# A minibinder at the sheet edge of a methyltransferase

The target is a class I SAM-dependent methyltransferase from Actinomycetes, possibly a single domain of a larger protein. Its site consists mainly of a β-strand and the helix beside it. All structures here are computed, and every effect on binding is a judgement drawn from a predicted interface, not a measurement.

Target sequence: MAGPADRIAWAVETMRVDPSDRVLEVGCGHGVAVTLIAEQLDGGRIVGVDRSPKMVAAAARRNAAFVESGVATFHCAELADLDLTGEFDKVLGIHVPVFARGEPARELAALRTRLTRGGLLFLSYQPLEPGHVPSIADRLSAVLNDNGFGVRNVAIADLPSGTTLCVTAEIA

Starting binder, 80 residues: LNPESFEITLTTRSDRVVVAIEMLEDGGRISFRVTAYRRDARTGELGAPEATRTVDTLADAYRVAYEQYKATVRKLAASE

Computed backbone of the complex, before any changes:
């Protein structure tokens, strides 16, 4: 698998999704990761969030069967303003800008209240320059640590589409 | 951060190269020990350290870890 799909598939692979997991994807875009995760669920569920109504509509169309069955649901919202009452076992963000650049304190506070005990946050990036992998890992570690998380692992893959990292974090 | 609970592992997709970053604290001074290993494909066990280096910042630790990761991957490719 080459191109943008290979980096999405790899990020989902690093999550080690359990069939009973309750999963949140922030910045779900066209819903490709939602499809890959929903295919692995049996008793679990996935919620996709994106600030773009156009992306949410596209994601819901892509995942129509999962939406009809109740496995997948979608919300158009800013992450910092999410009004979700459920808790999640795993949260995924692929190329979500605010974590790599910006001030994500509100976003991370919102995620912290949405994770179960032992829940994990996965943040994945494929920089244009592979040499930026260390600086991205350092930046993510700093913002996560400053906001009540700790980095558990950094996974790296040299994919056909480029060098990709995924940071796994847990509540500190 | 708790020094005793702080450990970050960089692994390959194939799980054959592991680079560990351990935070060390000595008298309030923080440093990071970066150690690269090969994982034996048959046993899953880590071999002797391929490289070890201590640096003063986490930023440098990630930089060194990525350099050691790439160097170790090259060694594996050359030996196969």

The binder's first strand pairs with the target's through backbone hydrogen bonds from T9 and T11 to target V154 and I156. Its helix lays Y62, Y66 and Y69 across a surface running from target P130 to S141 and over to I156. Each candidate mutates the running best, initially this design.

## The N-terminal loop and the helix near target P134

The first candidate combines S5F and R63E. Binder S5, in the N-terminal loop, has no steady target contact, and R63, in the helix, only grazes target P134. Scored against the starting design, its predicted binding is far better, and it becomes the running best. F5 also lacks a steady contact, but E63 packs on P134. The strand pairing extends too, with new backbone hydrogen bonds from binder T9 to target R152 and N153 and from binder R13 to target I156. Neither mutation can be credited alone.

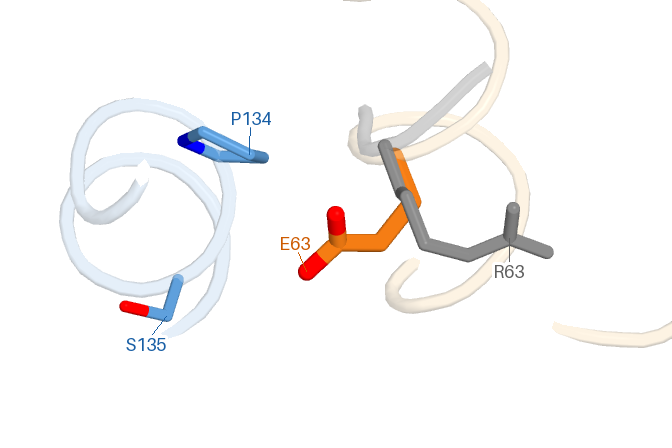
Close-up of R63E near target P134 and S135, with the old side chain gray, the new one orange and target residues blue. The close-ups each come from a single predicted structure, whose polar contacts are dashed; a bond that most other predictions lack is treated as absent in the text.

E63H replaces the glutamate that packs on target P134. Grafting it onto the running best loosens the modelled grip, so E63 stays. Histidine still packs on P134, and binder L10 gains contact with target V154, but hydrogen bonds disappear from binder T9 and T11 to target N153 and from binder A59 to target D138. The ring may shift the binder enough to disturb these bonds.

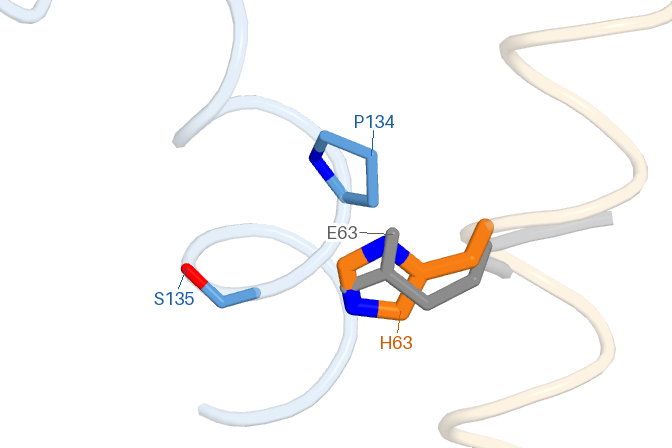
Close-up of E63H with target P134 and S135.

## The paired strand and its surroundings

I8Y alters a strand residue that packs on target V151. When it is introduced, predicted binding is greatly weakened, and I8 is kept. No reliable pose emerges, so there are no new contacts to read. One possibility is that tyrosine's polar hydroxyl is poorly accommodated at this hydrophobic contact.

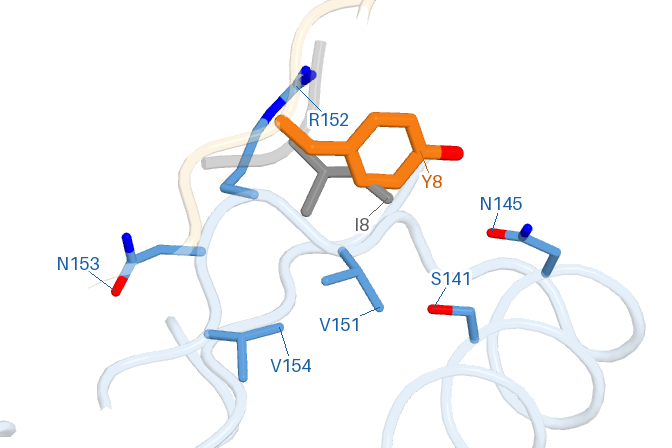
I8Y laid onto the earlier pose, with target S141, N145 and V151 through V154.

Consider T12N, in the loop after the strand, where threonine just brushes target I156. Computed affinity is raised, and N12 joins the running best. Asparagine touches I156 just as lightly, so the contacts do not explain the gain. It may suit the backbone turn, since asparagine adopts conformations that β-branched threonine resists.

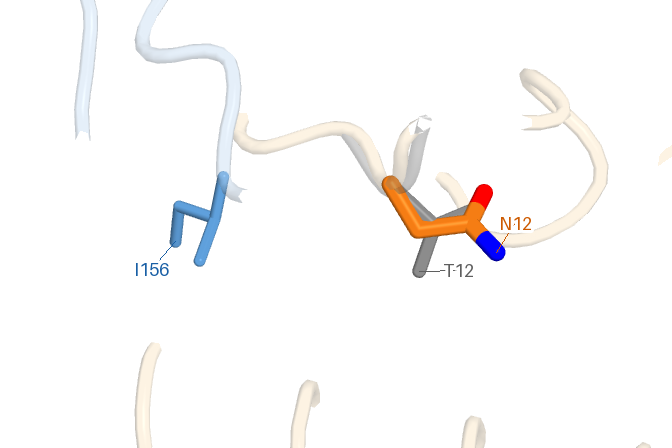
Close-up of T12N with target I156.

The next candidate pairs N12K with L58Y. Binder N12 lies lightly against target I156, and helix residue L58 against target D138 and S141. The interface is predicted to bind far worse, and both mutations are dropped. The complex has no dependable pose. Lysine could upset the turn, or tyrosine could crowd the target helix, but the effects cannot be separated.

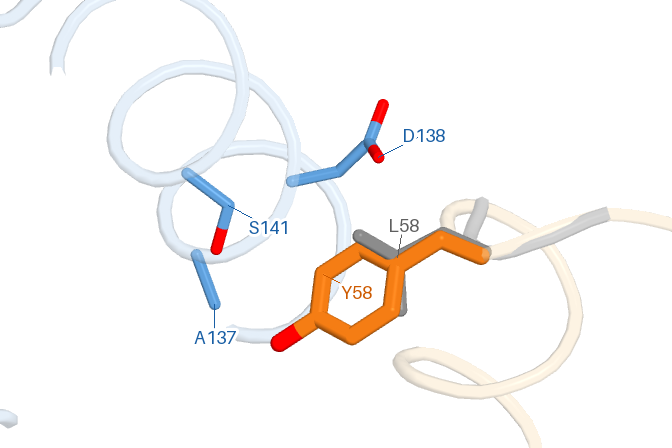
L58Y laid onto the earlier pose, with target A137, D138 and S141.

## Along target V151 to I156

Y69L removes a helix tyrosine that packs on target I156 and hydrogen-bonds to its backbone. Against the running best, computed binding is judged far worse, so Y69 remains. Leucine still packs on I156 but cannot make the hydrogen bond. Binder L10 also loses I156, and T9 and T11 lose bonds to target N153, although binder R13 gains contact with target A157. The tyrosine probably fastens the helix to the target strand in a way that packing alone cannot.

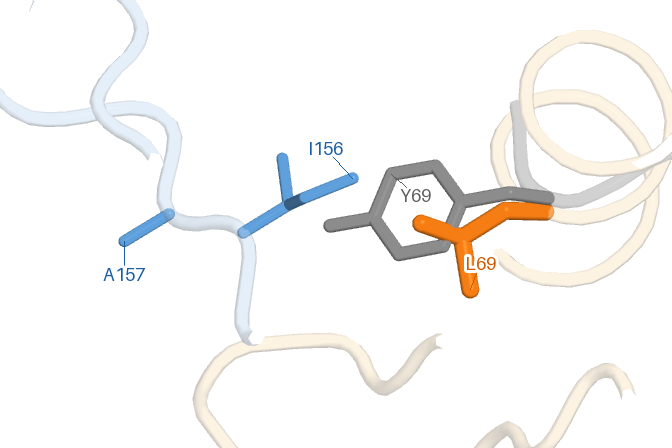
Close-up of Y69L with target I156 and A157.

L10M changes a strand residue that also rests on target I156. Grafting it in leaves the predicted grip about the same, and L10 is retained. Methionine keeps that packing, while binder R13 picks up target A157. A flexible hydrophobic chain of similar size apparently does the same job.

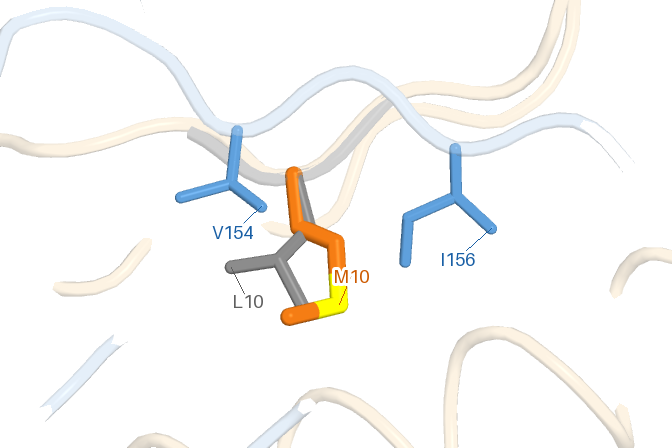
Close-up of L10M with target V154 and I156.

E7D shortens a loop residue that only skims target V151 and R152. With this mutation, modelled binding is essentially unchanged, and it is not adopted. Aspartate keeps the charge and the same faint contacts, suggesting that the reach of the acid matters little.

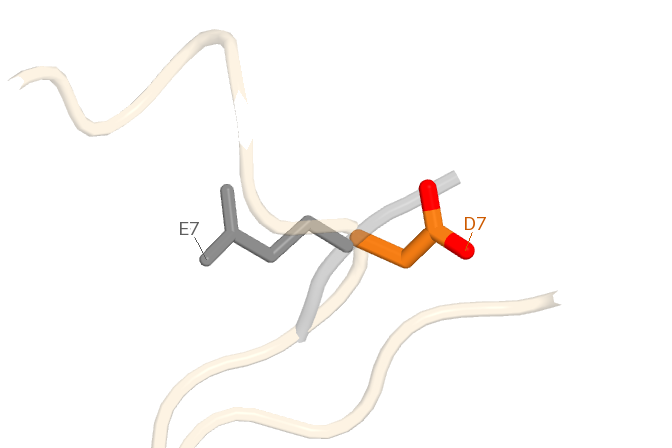
Close-up of E7D, with no target residue near enough to be drawn.

Now consider T11M. Binder T11 hydrogen-bonds to target N153, while its backbone pairs with V154 and I156. Predicted affinity is sharply lowered, and threonine stays. M11 preserves its own backbone pairing and packs on N153, but the hydrogen bond to N153 is gone. Binder T9 loses its bonds to target R152 and N153 as well, while binder R13 gains contact with A157. The small hydroxyl-bearing side chain likely supports a polar network that holds this stretch of the strands together.

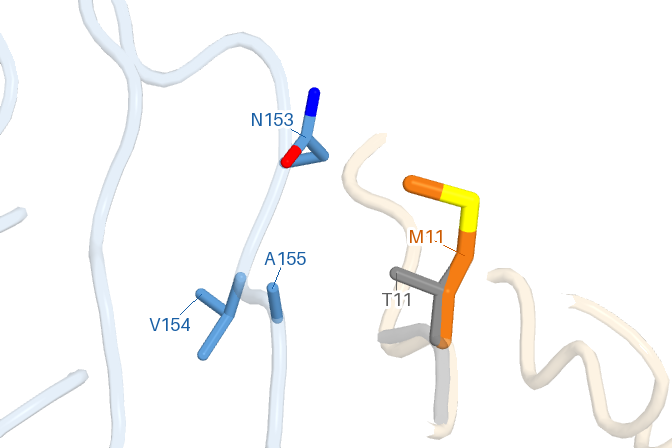
Close-up of T11M with target N153, V154 and A155.

## The loop beside target W10 and E13

R13L replaces a binder arginine that packs on target W10, forms a salt bridge with target E13 and shares a backbone hydrogen bond with I156. The modelled interface binds about equally well, and R13 remains in the running best. Leucine gives up those interactions, packing instead on target E13 and T14 while its backbone bonds to target R16. The new contacts may offset the old, and a salt bridge open to water often contributes little.

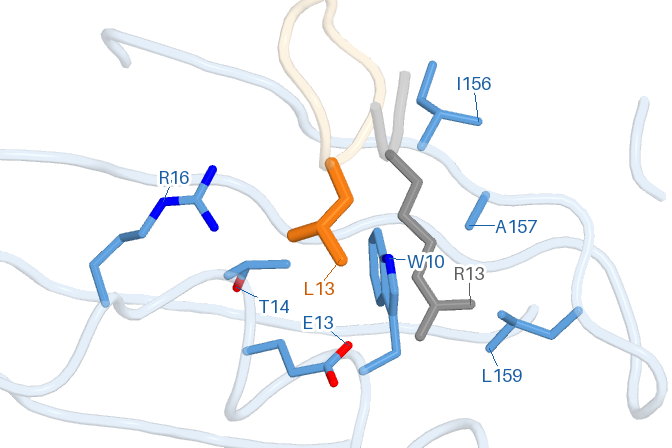
Close-up of R13L with target W10, E13, T14, R16, I156, A157 and L159.

## The hydrophobic faces of strand and helix

I8N and L10V together change the strand residues that pack on target V151 and I156, respectively. This candidate's predicted binding is judged far worse, and it is set aside. No trustworthy pose is found. Asparagine brings polarity to one hydrophobic contact and valine shortens the reach to the other, so either or both could be responsible.

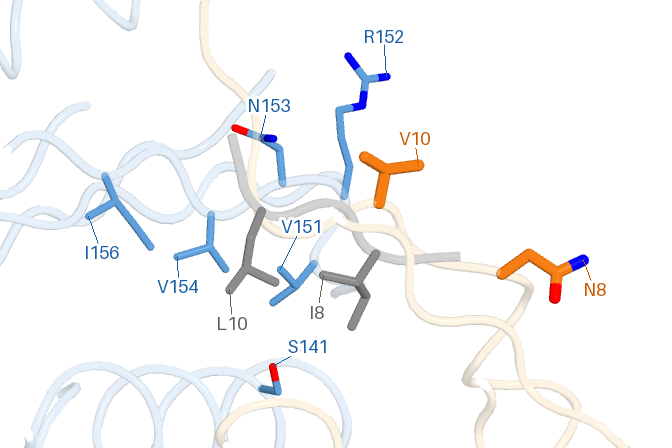
I8N and L10V laid onto the earlier pose, with target S141, V151 through V154, and I156.

Y62V alters a helix tyrosine that packs on target P134, A137, D138 and V154 and hydrogen-bonds to S141. Grafting it onto the running best greatly loosens the computed grip, so Y62 is kept. The binder's placement becomes uncertain. Valine is probably too small to span the target's helix and strand, and it has no hydroxyl to offer S141.

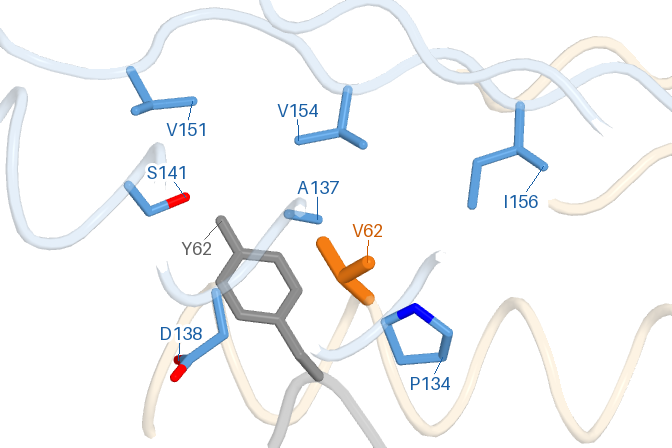
Close-up of Y62V with target P134, A137, D138, S141, V151, V154 and I156.

## The N-terminal segment

E7P changes the glutamate that lies just ahead of the binder's strand, in marginal contact with target V151 and R152. When it is introduced, predicted binding improves, and P7 is carried forward. Proline itself only grazes R152, but binder F5 now packs on target G150 and R152, and the backbone of binder E4 hydrogen-bonds to R152. Proline's restricted backbone probably steers the loop onto the target, which neither acid at this position appears to do.

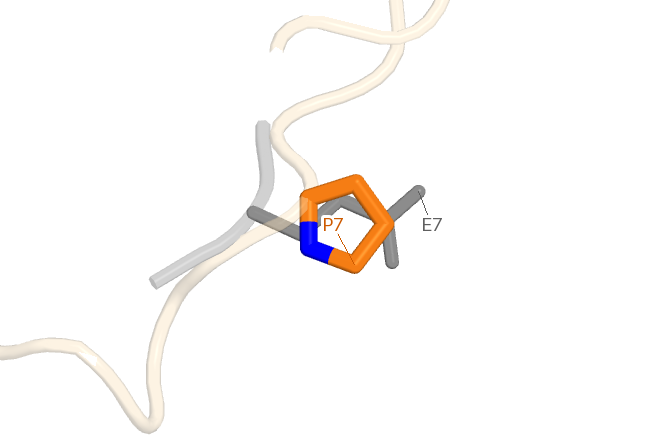
Close-up of E7P, with no target residue near enough to be drawn.

Consider L1V, at the binder's tip, where leucine now only brushes target N145. Expected affinity is neither appreciably raised nor lowered, and L1 stays. Valine has no steady contact, and binder F5 loses its packing on target R152. The terminus seems to contribute little.

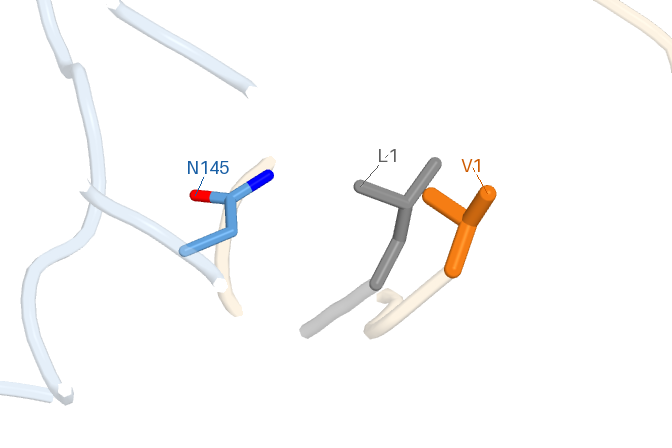
Close-up of L1V with target N145.

## The helix over target I156

Y69W puts an indole in place of the phenol that packs on target I156 and bonds to its backbone. The interface is predicted to bind far worse, and the mutation is discarded. The binder adopts a different pose, with W69 on target P53. Tryptophan can donate a hydrogen bond, but its bulk and donor geometry probably prevent it from reproducing tyrosine's.

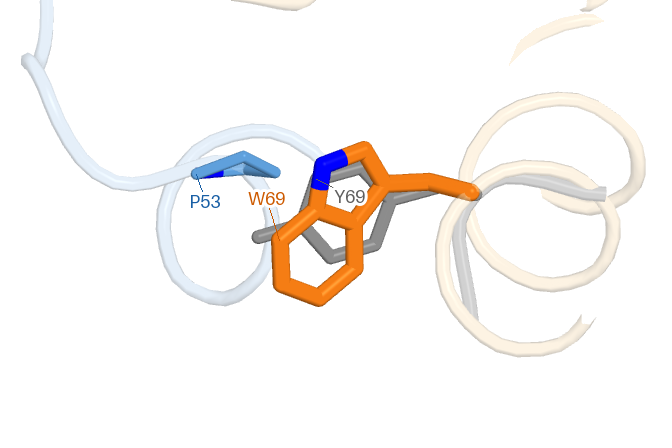
Y69W with target P53, the old binder laid onto the new pose.

Y69F keeps the ring that lies on target I156 and removes only the hydroxyl that bonds to its backbone. Scored against the running best, predicted binding is far worse, so tyrosine is retained. The pose changes here too, placing F69 on target P53. Together with the leucine and tryptophan results, this points to a precisely placed hydroxyl as an anchor for the original pose.

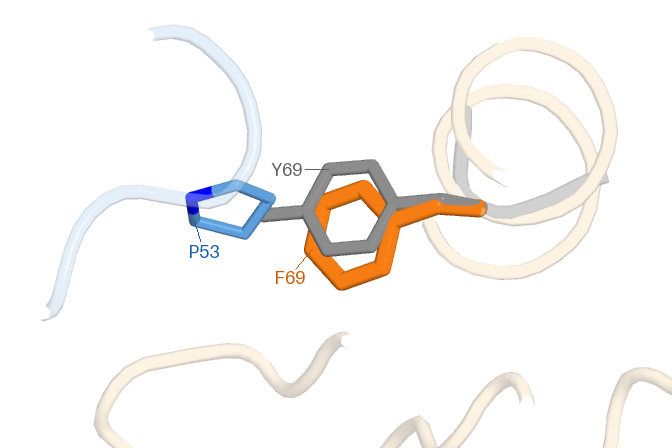
Y69F with target P53, the old binder laid onto the new pose.

## Around target V151 and R152

E4D and I8F change a loop residue whose backbone bonds to target R152 and the strand residue that packs on V151. Grafting both leaves the modelled grip about the same, and neither is adopted. D4 has no steady contact, while F8 packs on V151 and R152. Binder L10 gains packing on target V154 and Y62 on S141, but T9 loses its backbone bond with R152. Gains and losses may cancel. An aromatic ring can apparently fit at position 8, at least alongside D4 and P7, which hints that tyrosine's difficulty lies in its hydroxyl.

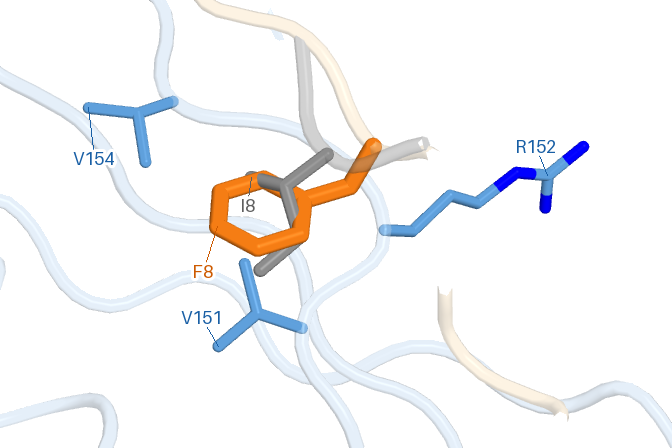
Close-up of I8F with target V151, R152 and V154.

## The whole interface

The best design overall carries S5F, E7P, T12N and R63E. It is predicted to bind far better than the starting design, with a confidently modelled interface in which binder F5 rests on target G150, R152, E170 and A172.

Best design: LNPEFFPITLTNRSDRVVVAIEMLEDGGRISFRVTAYRRDARTGELGAPEATRTVDTLADAYEVAYEQYKATVRKLAASE

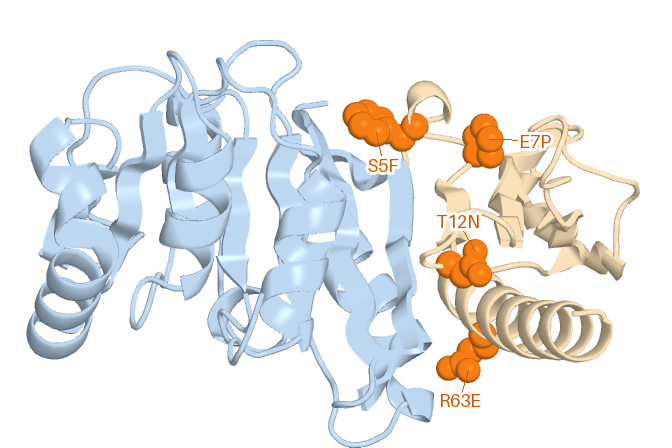
The whole final complex, with the target pale blue, the binder pale orange and side chains that differ from the start as orange spheres.

The predictions favor a binder that pairs its strand with target R152 to I156. Threonines at binder positions 9 and 11 supply hydrogen bonds to target N153, while hydrophobic residues at 8 and 10 cover V151 and I156. On the helix, they favor tyrosine at 62, filling the surface around target P134 and bonding to S141, and at 69, bonding to the backbone of I156. Binder Y66, never varied, packs between target P130 and I156.

Around this core, the models prefer proline at binder position 7, asparagine at 12 and glutamate over histidine at 63. Positions 1 and 13 tolerate the substitutions tried. The changes they disfavor most are losing the hydroxyl at 11 or 69, shrinking Y62, combining K12 with Y58 and, more tentatively, placing a polar group at 8.